# Changing a minibinder against the chemoreceptor glutamine deamidase CheD

The target is the probable chemoreceptor glutamine deamidase CheD from a Planctomycetota bacterium.

Target sequence: MAGLDFAKEGQLLETLLGSCVGIVLWDRARKHGALAHIMLSDSAGRSGSVGKYADTAIPAMIQQLRSWGSLPSDLVSKIAGGATMFGSRTANDVGEKNIQAVRAHLKRFGVRIVAEHIGGTQGRVIRFNPADGSVQVTIARNVVAVL

Starting binder sequence: GVRERLLAALARLRRLRDRTDPTEMAFSIEYFLQVLADEFEDDDFDELLDLAARPDATVDEHIAMFSRIVGRVLRQ

This is the structural model for those sequences.
């Protein structure tokens, strides 16, 4: 499914992130989780898959992980992306809007963000491993962080 | 207008053609799909992600994909 995937131990999830935001939810005890690649903060007026919008992706992630036995209190989040593309620094920057929406929705559901690699001007590729919760961040073919 | 913005986005991607790699081109297309989102269908986003997941995808394939999407939008 484009934009929203789930994995158990033994599987890896990966996505590319320019100004989009990647949201990882991870259950450490159960070693499973989810990765959403959100493109926009608000689904209002759009008939798209639930995984592309922050306001629909986060509830969908939580609902699916609950069916696997995880309550929101069992989950932590790691987020990445939200780069400013082509030098724009306005208050309406898509990356900044997406980050703000993600923070608000995760807070509302009681899911703590424990690591971030956000902003800047360069896109990222991330790889999430549910076995240990790691989120490897790559910029220009170099691993620059493990969240 | 919409026409001018779409053509400007495509022209910008074409100017980057020889100075970029497939992953960086995908980031650029992602940006334009986001900022012009009202003009694109959900399948257009899926096409971007599917192409970006292919290790053999080229810069020209990314540009061709976006050009095709822009062409469809402008004919409507």

Nothing here is measured in a lab: every structure and every outcome is a computed prediction.

## Arg12→Ser/Glu30→Asp/Leu49→Phe

What is the expected affinity change for the Arg12→Ser/Glu30→Asp/Leu49→Phe variant?

Prediction: A large decrease. In the starting design, the first incumbent, Arg12 rests against the target's Phe86 and Leu49 against its His37. Glu30 hydrogen-bonds to that histidine and to the backbone of the target's Gly18, Ser19 and Cys20. The variant cannot be placed reliably on the target, so its contacts are unknown.

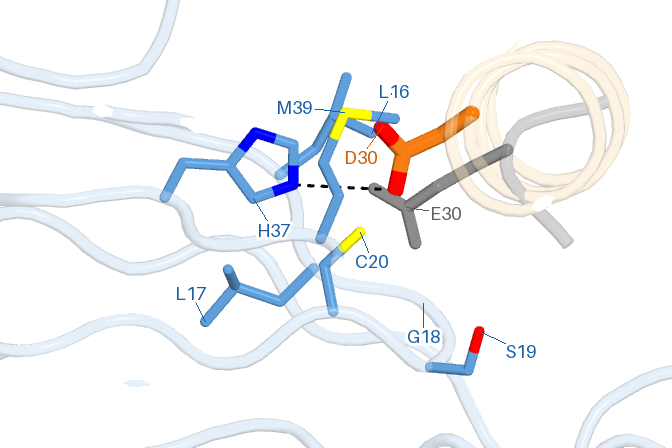
Glu30→Asp near the target's Gly18, Ser19, Cys20 and His37, with the old side chain gray, the new one orange and target residues blue. Only one of the repeated predictions is pictured each time, with dashes for its possible hydrogen bonds; some don't hold up in repeat predictions, and the text doesn't count them.

## Arg12→Ser/Glu30→Asp/Ala52→Ser

How does Arg12→Ser/Glu30→Asp/Ala52→Ser affect complex formation with the target?

Prediction: Complex formation is strongly disfavoured. Again no dependable bound structure emerges. The incumbent's Ala52 lies against the target's Leu16, a greasy partner for a polar serine, but the two changes shared with the previous variant are also suspects.

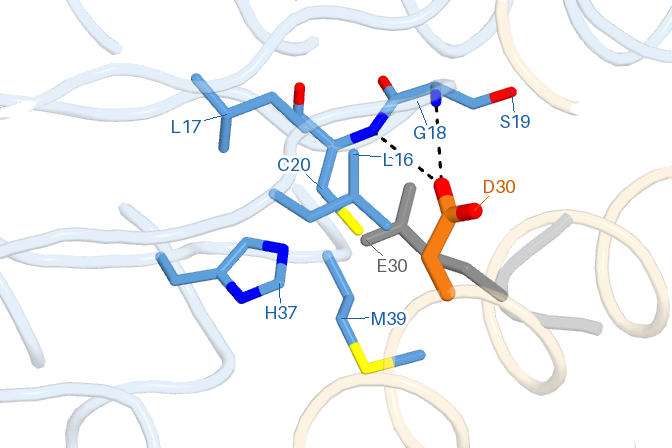
Glu30→Asp beside the target's Gly18, Ser19, Cys20 and His37.

## Thr23→Ile/Glu30→Met/Leu49→Gln

Does Thr23→Ile/Glu30→Met/Leu49→Gln weaken or strengthen the association?

Prediction: It weakens it. Thr23 only grazes the target's Val125, whereas isoleucine settles against its Leu16. Met30 still touches the target's Cys20 and His37 but makes none of glutamate's hydrogen bonds, and Gln49 hardly reaches that histidine. These losses plausibly outweigh the new hydrophobic contact.

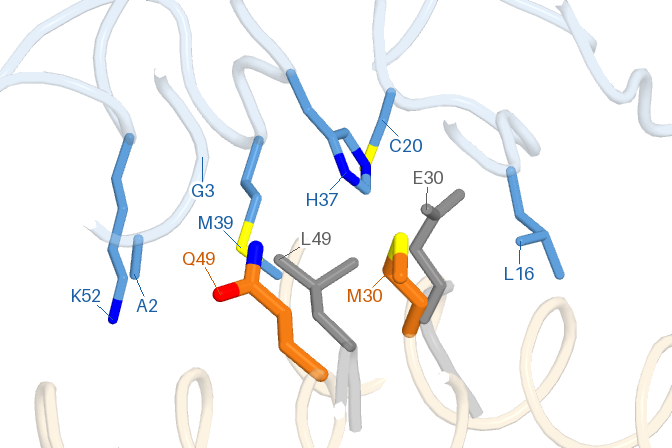
Glu30→Met and Leu49→Gln near the target's Cys20, His37 and Met39.

## Phe32→Tyr/Pro55→Arg

Is binding lost with Phe32→Tyr/Pro55→Arg?

Prediction: No, it improves, and this variant becomes the incumbent. Loop residue Pro55 has no lasting target contact, but arginine forms a salt bridge with the target's Glu14, despite the like charge of its Arg127 nearby. Tyr32 gives up phenylalanine's contact with the target's Phe86, while the binder's Tyr31 gains the target's Ser88 and Ala91. Neither change can be credited alone.

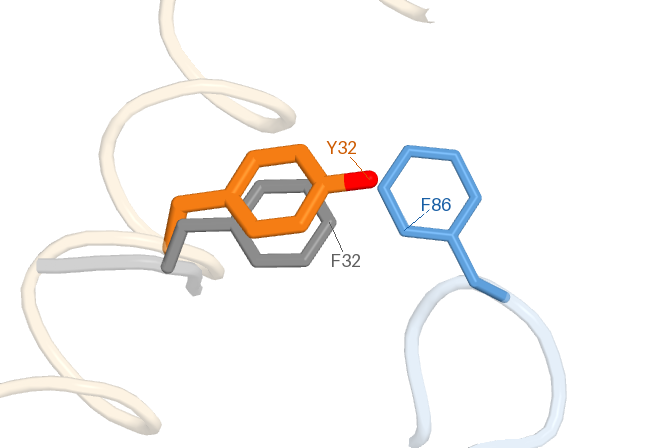
Phe32→Tyr with the target's Phe86.

## Glu30→Val/Gln34→Ile

What is Glu30→Val/Gln34→Ile likely to do to binding?

Prediction: It is likely to diminish it greatly. The incumbent's Gln34, a helical turn from Glu30, hydrogen-bonds to the target's Ser19 and Met39 backbone. Valine and isoleucine side chains cannot hydrogen-bond, which may be why the variant finds no convincing position on the target.

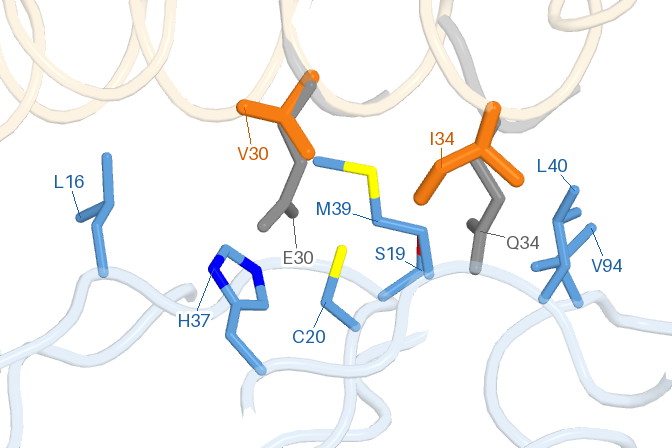
Glu30→Val and Gln34→Ile near the target's Ser19, Cys20, His37 and Met39.

## Glu30→Ser/Phe45→Leu/Leu49→Tyr

Should I worry that Glu30→Ser/Phe45→Leu/Leu49→Tyr might wreck binding?

Prediction: Yes, binding is expected to worsen sharply. Ser30 loses glutamate's hydrogen bonds. Phe45 spans the target's Cys20, His37, Met39 and Lys52, but leucine keeps only Met39. Tyr49 spreads further than Leu49 and hydrogen-bonds to the target's His37 backbone, apparently without making up the difference.

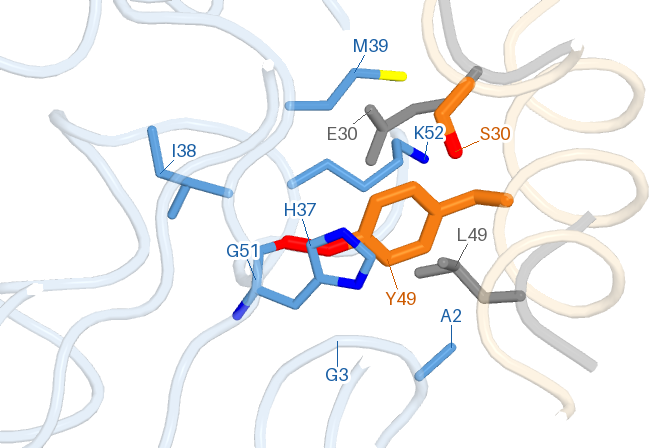
Leu49→Tyr and Glu30→Ser near the target's His37, Met39 and Lys52, with the old binder laid onto the new pose.

## Leu49→Phe

What affinity change is expected from Leu49→Phe alone?

Prediction: A decrease. Leu49, in the third helix, touches the target's Ala2 and His37, and phenylalanine keeps only the histidine. The binder's neighbouring Phe45 also loses its contact with that histidine, suggesting that a second ring crowds this spot.

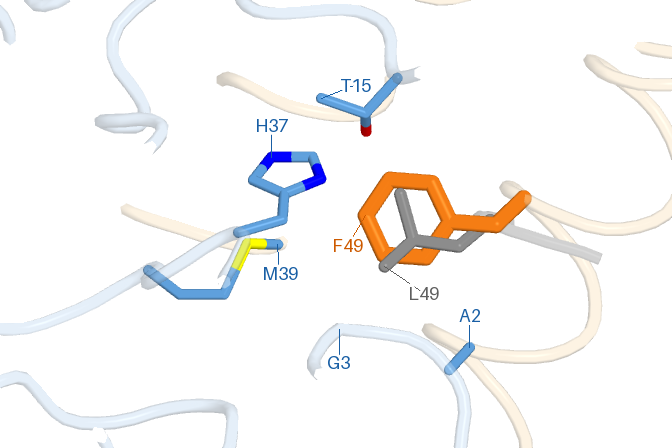
Leu49→Phe near the target's Ala2 and His37.

## Glu30→Asp/Leu49→Phe

What happens to complex formation with Glu30→Asp/Leu49→Phe?

Prediction: It is strongly disfavoured. Phe49 retains the target's Ala2 and His37 here, but Asp30 merely brushes the residues that glutamate hydrogen-bonds to. The drop exceeds that of Leu49→Phe alone, which implicates aspartate: it has the same charge but is one carbon shorter.

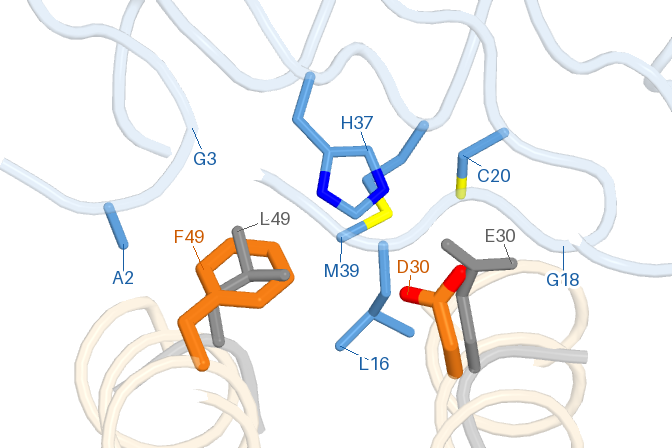
Glu30→Asp and Leu49→Phe near the target's Ala2, Gly18, Cys20 and His37.

## Phe45→Leu

Does Phe45→Leu weaken or strengthen the binder's hold on the target?

Prediction: It weakens it. Leucine stays against the target's Met39 and Lys52 but loses its Cys20 and His37. Being hydrophobic seems insufficient here, and the broader aromatic ring probably fills the space better.

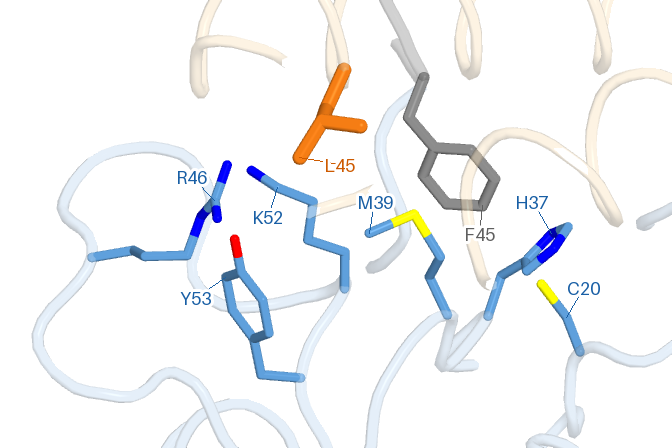
Phe45→Leu among the target's Cys20, His37, Met39 and Lys52.

## Glu30→Asp/Phe45→Leu

Does Glu30→Asp/Phe45→Leu cost binding?

Prediction: Yes, binding declines steeply. Leu45 makes the same reduced contacts as before, and Asp30 only skims the target's Gly18, Cys20 and His37, without hydrogen bonds. Once more, adding aspartate turns a plain loss into a large one.

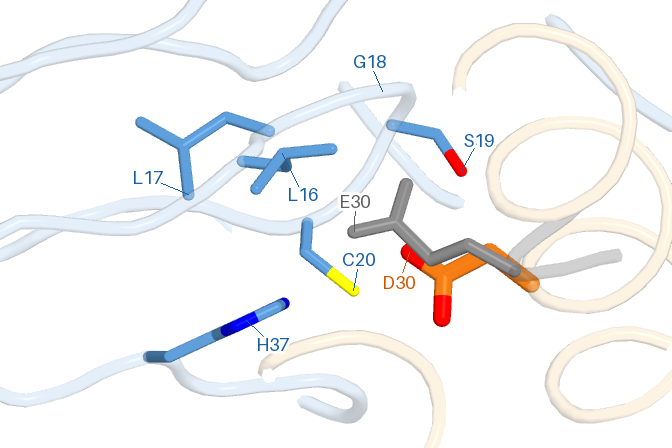
Glu30→Asp beside the target's Gly18, Ser19, Cys20 and His37.

## Asp46→Asn

What is the likely effect of Asp46→Asn on binding?

Prediction: It likely enhances it, so this variant is the new incumbent. Both side chains lie against the target's Ala2, and the binder's Leu33 gains contact with the target's Met39. A neutral amide may be easier to shield from water than a carboxylate, but the contacts offer little explanation.

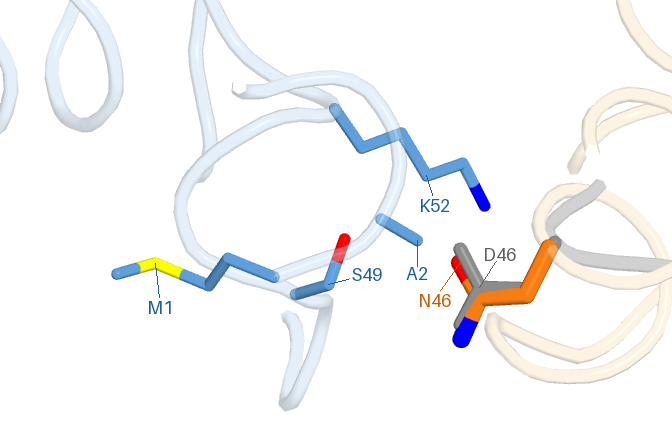
Asp46→Asn near the target's Ala2, Ser49 and Lys52.

## Asp42→Ser

I'm worried Asp42→Ser might ruin binding. Should I be?

Prediction: Yes, binding is expected to get much worse. Asp42, in the third helix, forms a salt bridge with the target's Lys52 and lies against its Gly48 and Ser49. Serine keeps the hydrogen bond to the Ser49 backbone but loses the salt bridge and Gly48, so the negative charge probably matters.

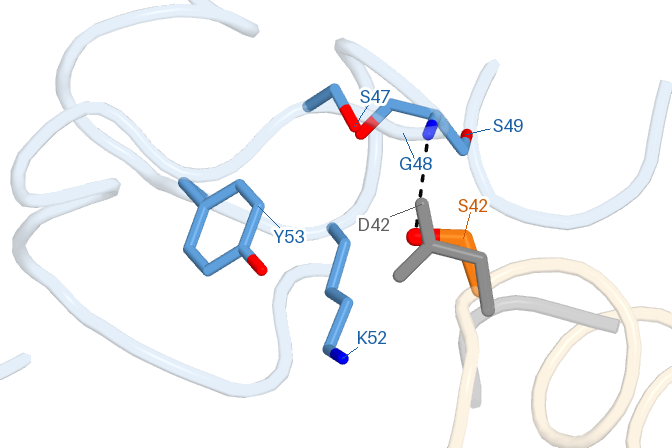
Asp42→Ser near the target's Gly48, Ser49 and Lys52.

## Leu49→Phe

What is the expected affinity change for Leu49→Phe now that the binder carries Asn46?

Prediction: A decrease. Phenylalanine again keeps the target's His37 and loses its Ala2, while the binder's Phe45 again parts from the histidine. The repetition supports the idea of crowding.

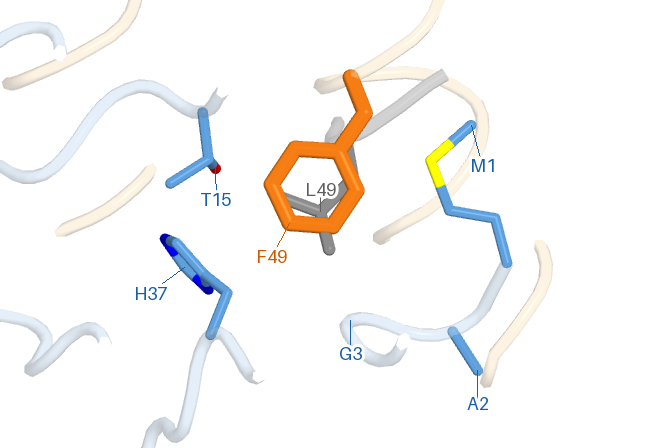
Leu49→Phe near the target's Ala2, Thr15 and His37.

## Ser28→Ala/Glu30→Asp/Asp42→Ser

How does complex formation fare with Ser28→Ala/Glu30→Asp/Asp42→Ser?

Prediction: It is heavily disfavoured, and the bound arrangement is too uncertain to read. The incumbent's Ser28 touches the target's Phe86, but the other changes disturb the hydrogen-bonding Glu30 and the salt-bridging Asp42, so this says little about alanine.

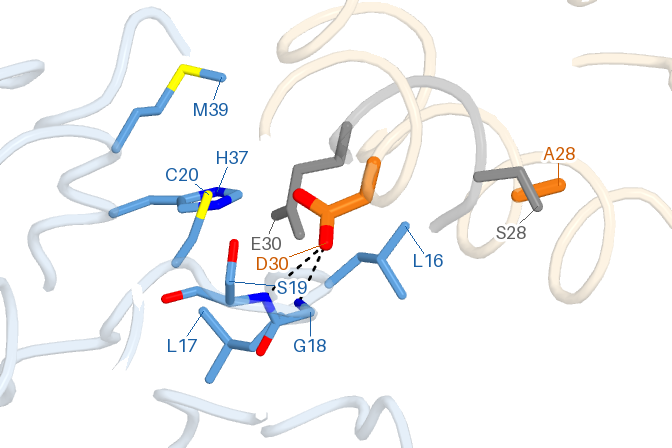
Glu30→Asp and Ser28→Ala, with the target's Gly18, Ser19, Cys20 and His37.

## Thr23→Ile/Ala53→Asp/Arg72→Asn

Is the association weaker or stronger with Thr23→Ile/Ala53→Asp/Arg72→Asn?

Prediction: Much weaker. Position 23 trades a faint touch on the target's Val125 for one on its Leu16, Asp53 newly grazes the target's Met1 and Ala2, and position 72 stays clear. Elsewhere, the binder's Asp42 loses its salt bridge and Glu30 its hydrogen bond to the target's Cys20. The contacts don't reveal which change is responsible.

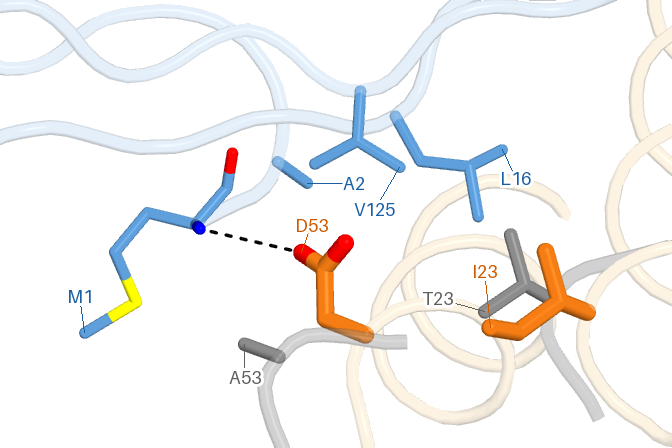
Ala53→Asp and Thr23→Ile near the target's Met1, Ala2, Leu16 and Val125.

## Ser28→Ala/Leu48→Tyr/Ala53→Asp

Is binding lost with Ser28→Ala/Leu48→Tyr/Ala53→Asp?

Prediction: No, it improves, making this variant the incumbent. Ala28 keeps serine's contact with the target's Phe86, and a nonpolar, helix-favouring residue may suit that spot. Position 48 has no lasting target contact either way, and Asp53 only brushes the target's Glu14 and Thr15. The binder's Thr23 and Asp42 gain the target's Leu16 and Tyr53, respectively. The benefit cannot be assigned to one change.

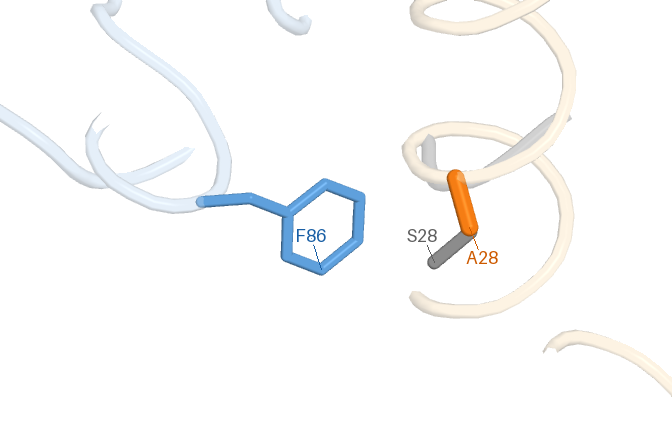
Ser28→Ala beside the target's Phe86.

## Thr23→Ile/Glu30→Asp/Leu33→Phe

What is Thr23→Ile/Glu30→Asp/Leu33→Phe likely to do to binding?

Prediction: It is likely to reduce it severely. Ile23 meets the target's Leu16 more loosely than threonine does, and Phe33 keeps leucine's contact with its Met39. Asp30 hydrogen-bonds to the target's Gly18, Cys20 and His37 this time, missing Ser19. Its shorter reach may still be costly, though the other changes could contribute.

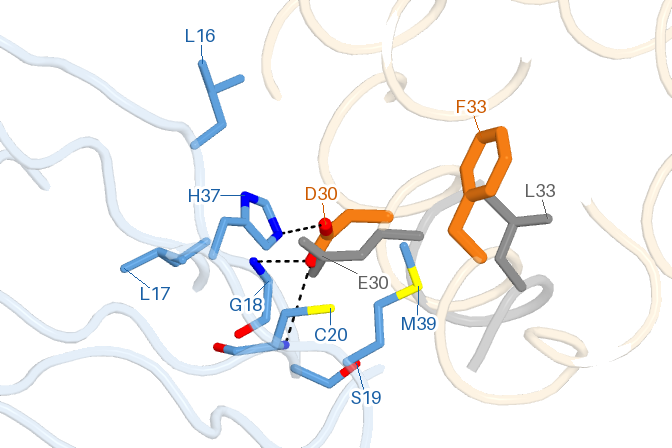
Glu30→Asp and Leu33→Phe near the target's Gly18, Ser19, Cys20, His37 and Met39.

## Ala26→Gly

Should I be concerned that Ala26→Gly might spoil binding?

Prediction: Yes, binding is expected to worsen greatly. Ala26 only grazes the target's Leu16, and losing so light a contact hardly explains the drop. Glycine's flexibility may loosen the second helix, which carries Glu30 and much of the interface.

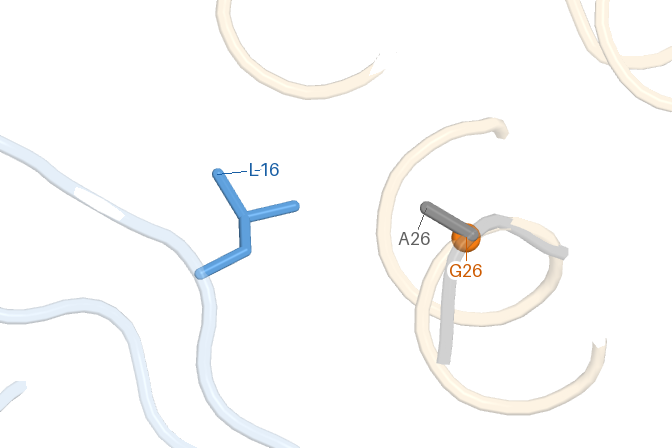
Ala26→Gly beside the target's Leu16.

## Ala52→Leu

What affinity change is expected for the Ala52→Leu variant?

Prediction: A decrease. Leucine turns alanine's faint touch on the target's Leu16 into a firm contact, but the binder's Phe27 loses the target's Met85 and Arg124, and its Val35 loses the target's Ala91. The added bulk may nudge the second helix out of place.

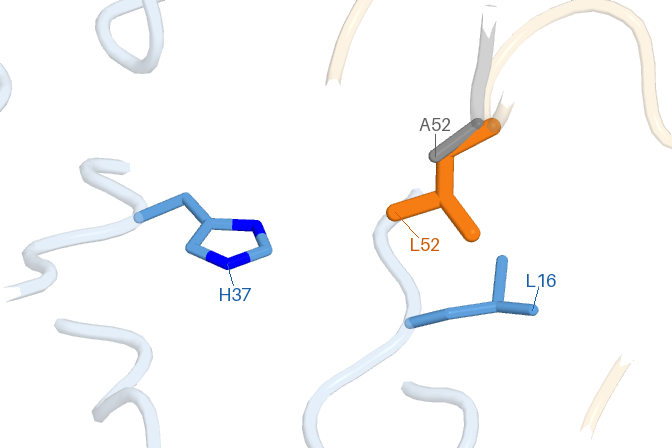
Ala52→Leu near the target's Leu16 and His37.

## The final design and what CheD wants from a binder

The best design carries Ser28→Ala/Phe32→Tyr/Asp46→Asn/Leu48→Tyr/Ala53→Asp/Pro55→Arg. It is predicted to bind far better than the start, with a confidently modelled interface.

Final binder sequence: GVRERLLAALARLRRLRDRTDPTEMAFAIEYYLQVLADEFEDDDFNEYLDLADRRDATVDEHIAMFSRIVGRVLRQ

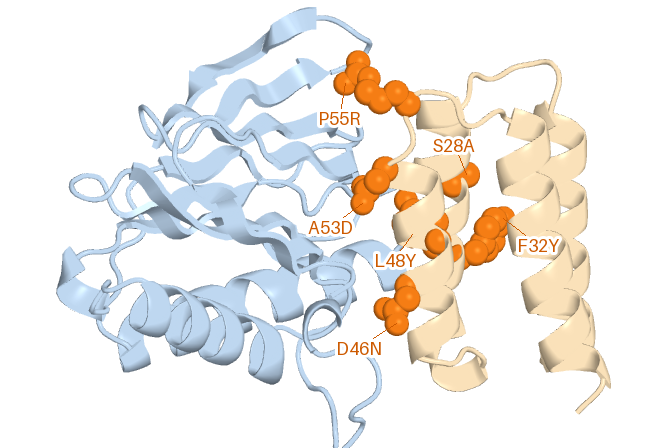
The whole final complex, with the target pale blue, the binder pale orange and side chains that differ from the start as orange spheres.

In the binder's second helix, the predictions favour Glu30, whose carboxylate reaches the target's His37 and the backbone from Gly18 to Cys20. Every variant replacing it fares worse, though always alongside other changes. Gln34 adds hydrogen bonds next door. The binder's Phe27 covers the target's Leu16 to Gly18, and Tyr31 its Met85, Phe86 and Ala91, although neither aromatic residue is varied.

In the third helix, the predictions favour a negative Asp42 facing the target's Lys52, an aromatic Phe45 against its His37 and Met39, a neutral Asn46 and an aliphatic Leu49. The binder's Arg55, paired with the target's Glu14, and Ala28, against its Phe86, are plausible assets, each arriving with other changes.

The changes to avoid, on these predictions, are shortening Glu30, removing the charge of Asp42, shrinking Phe45, putting glycine at position 26, and adding bulk with Phe49 or Leu52.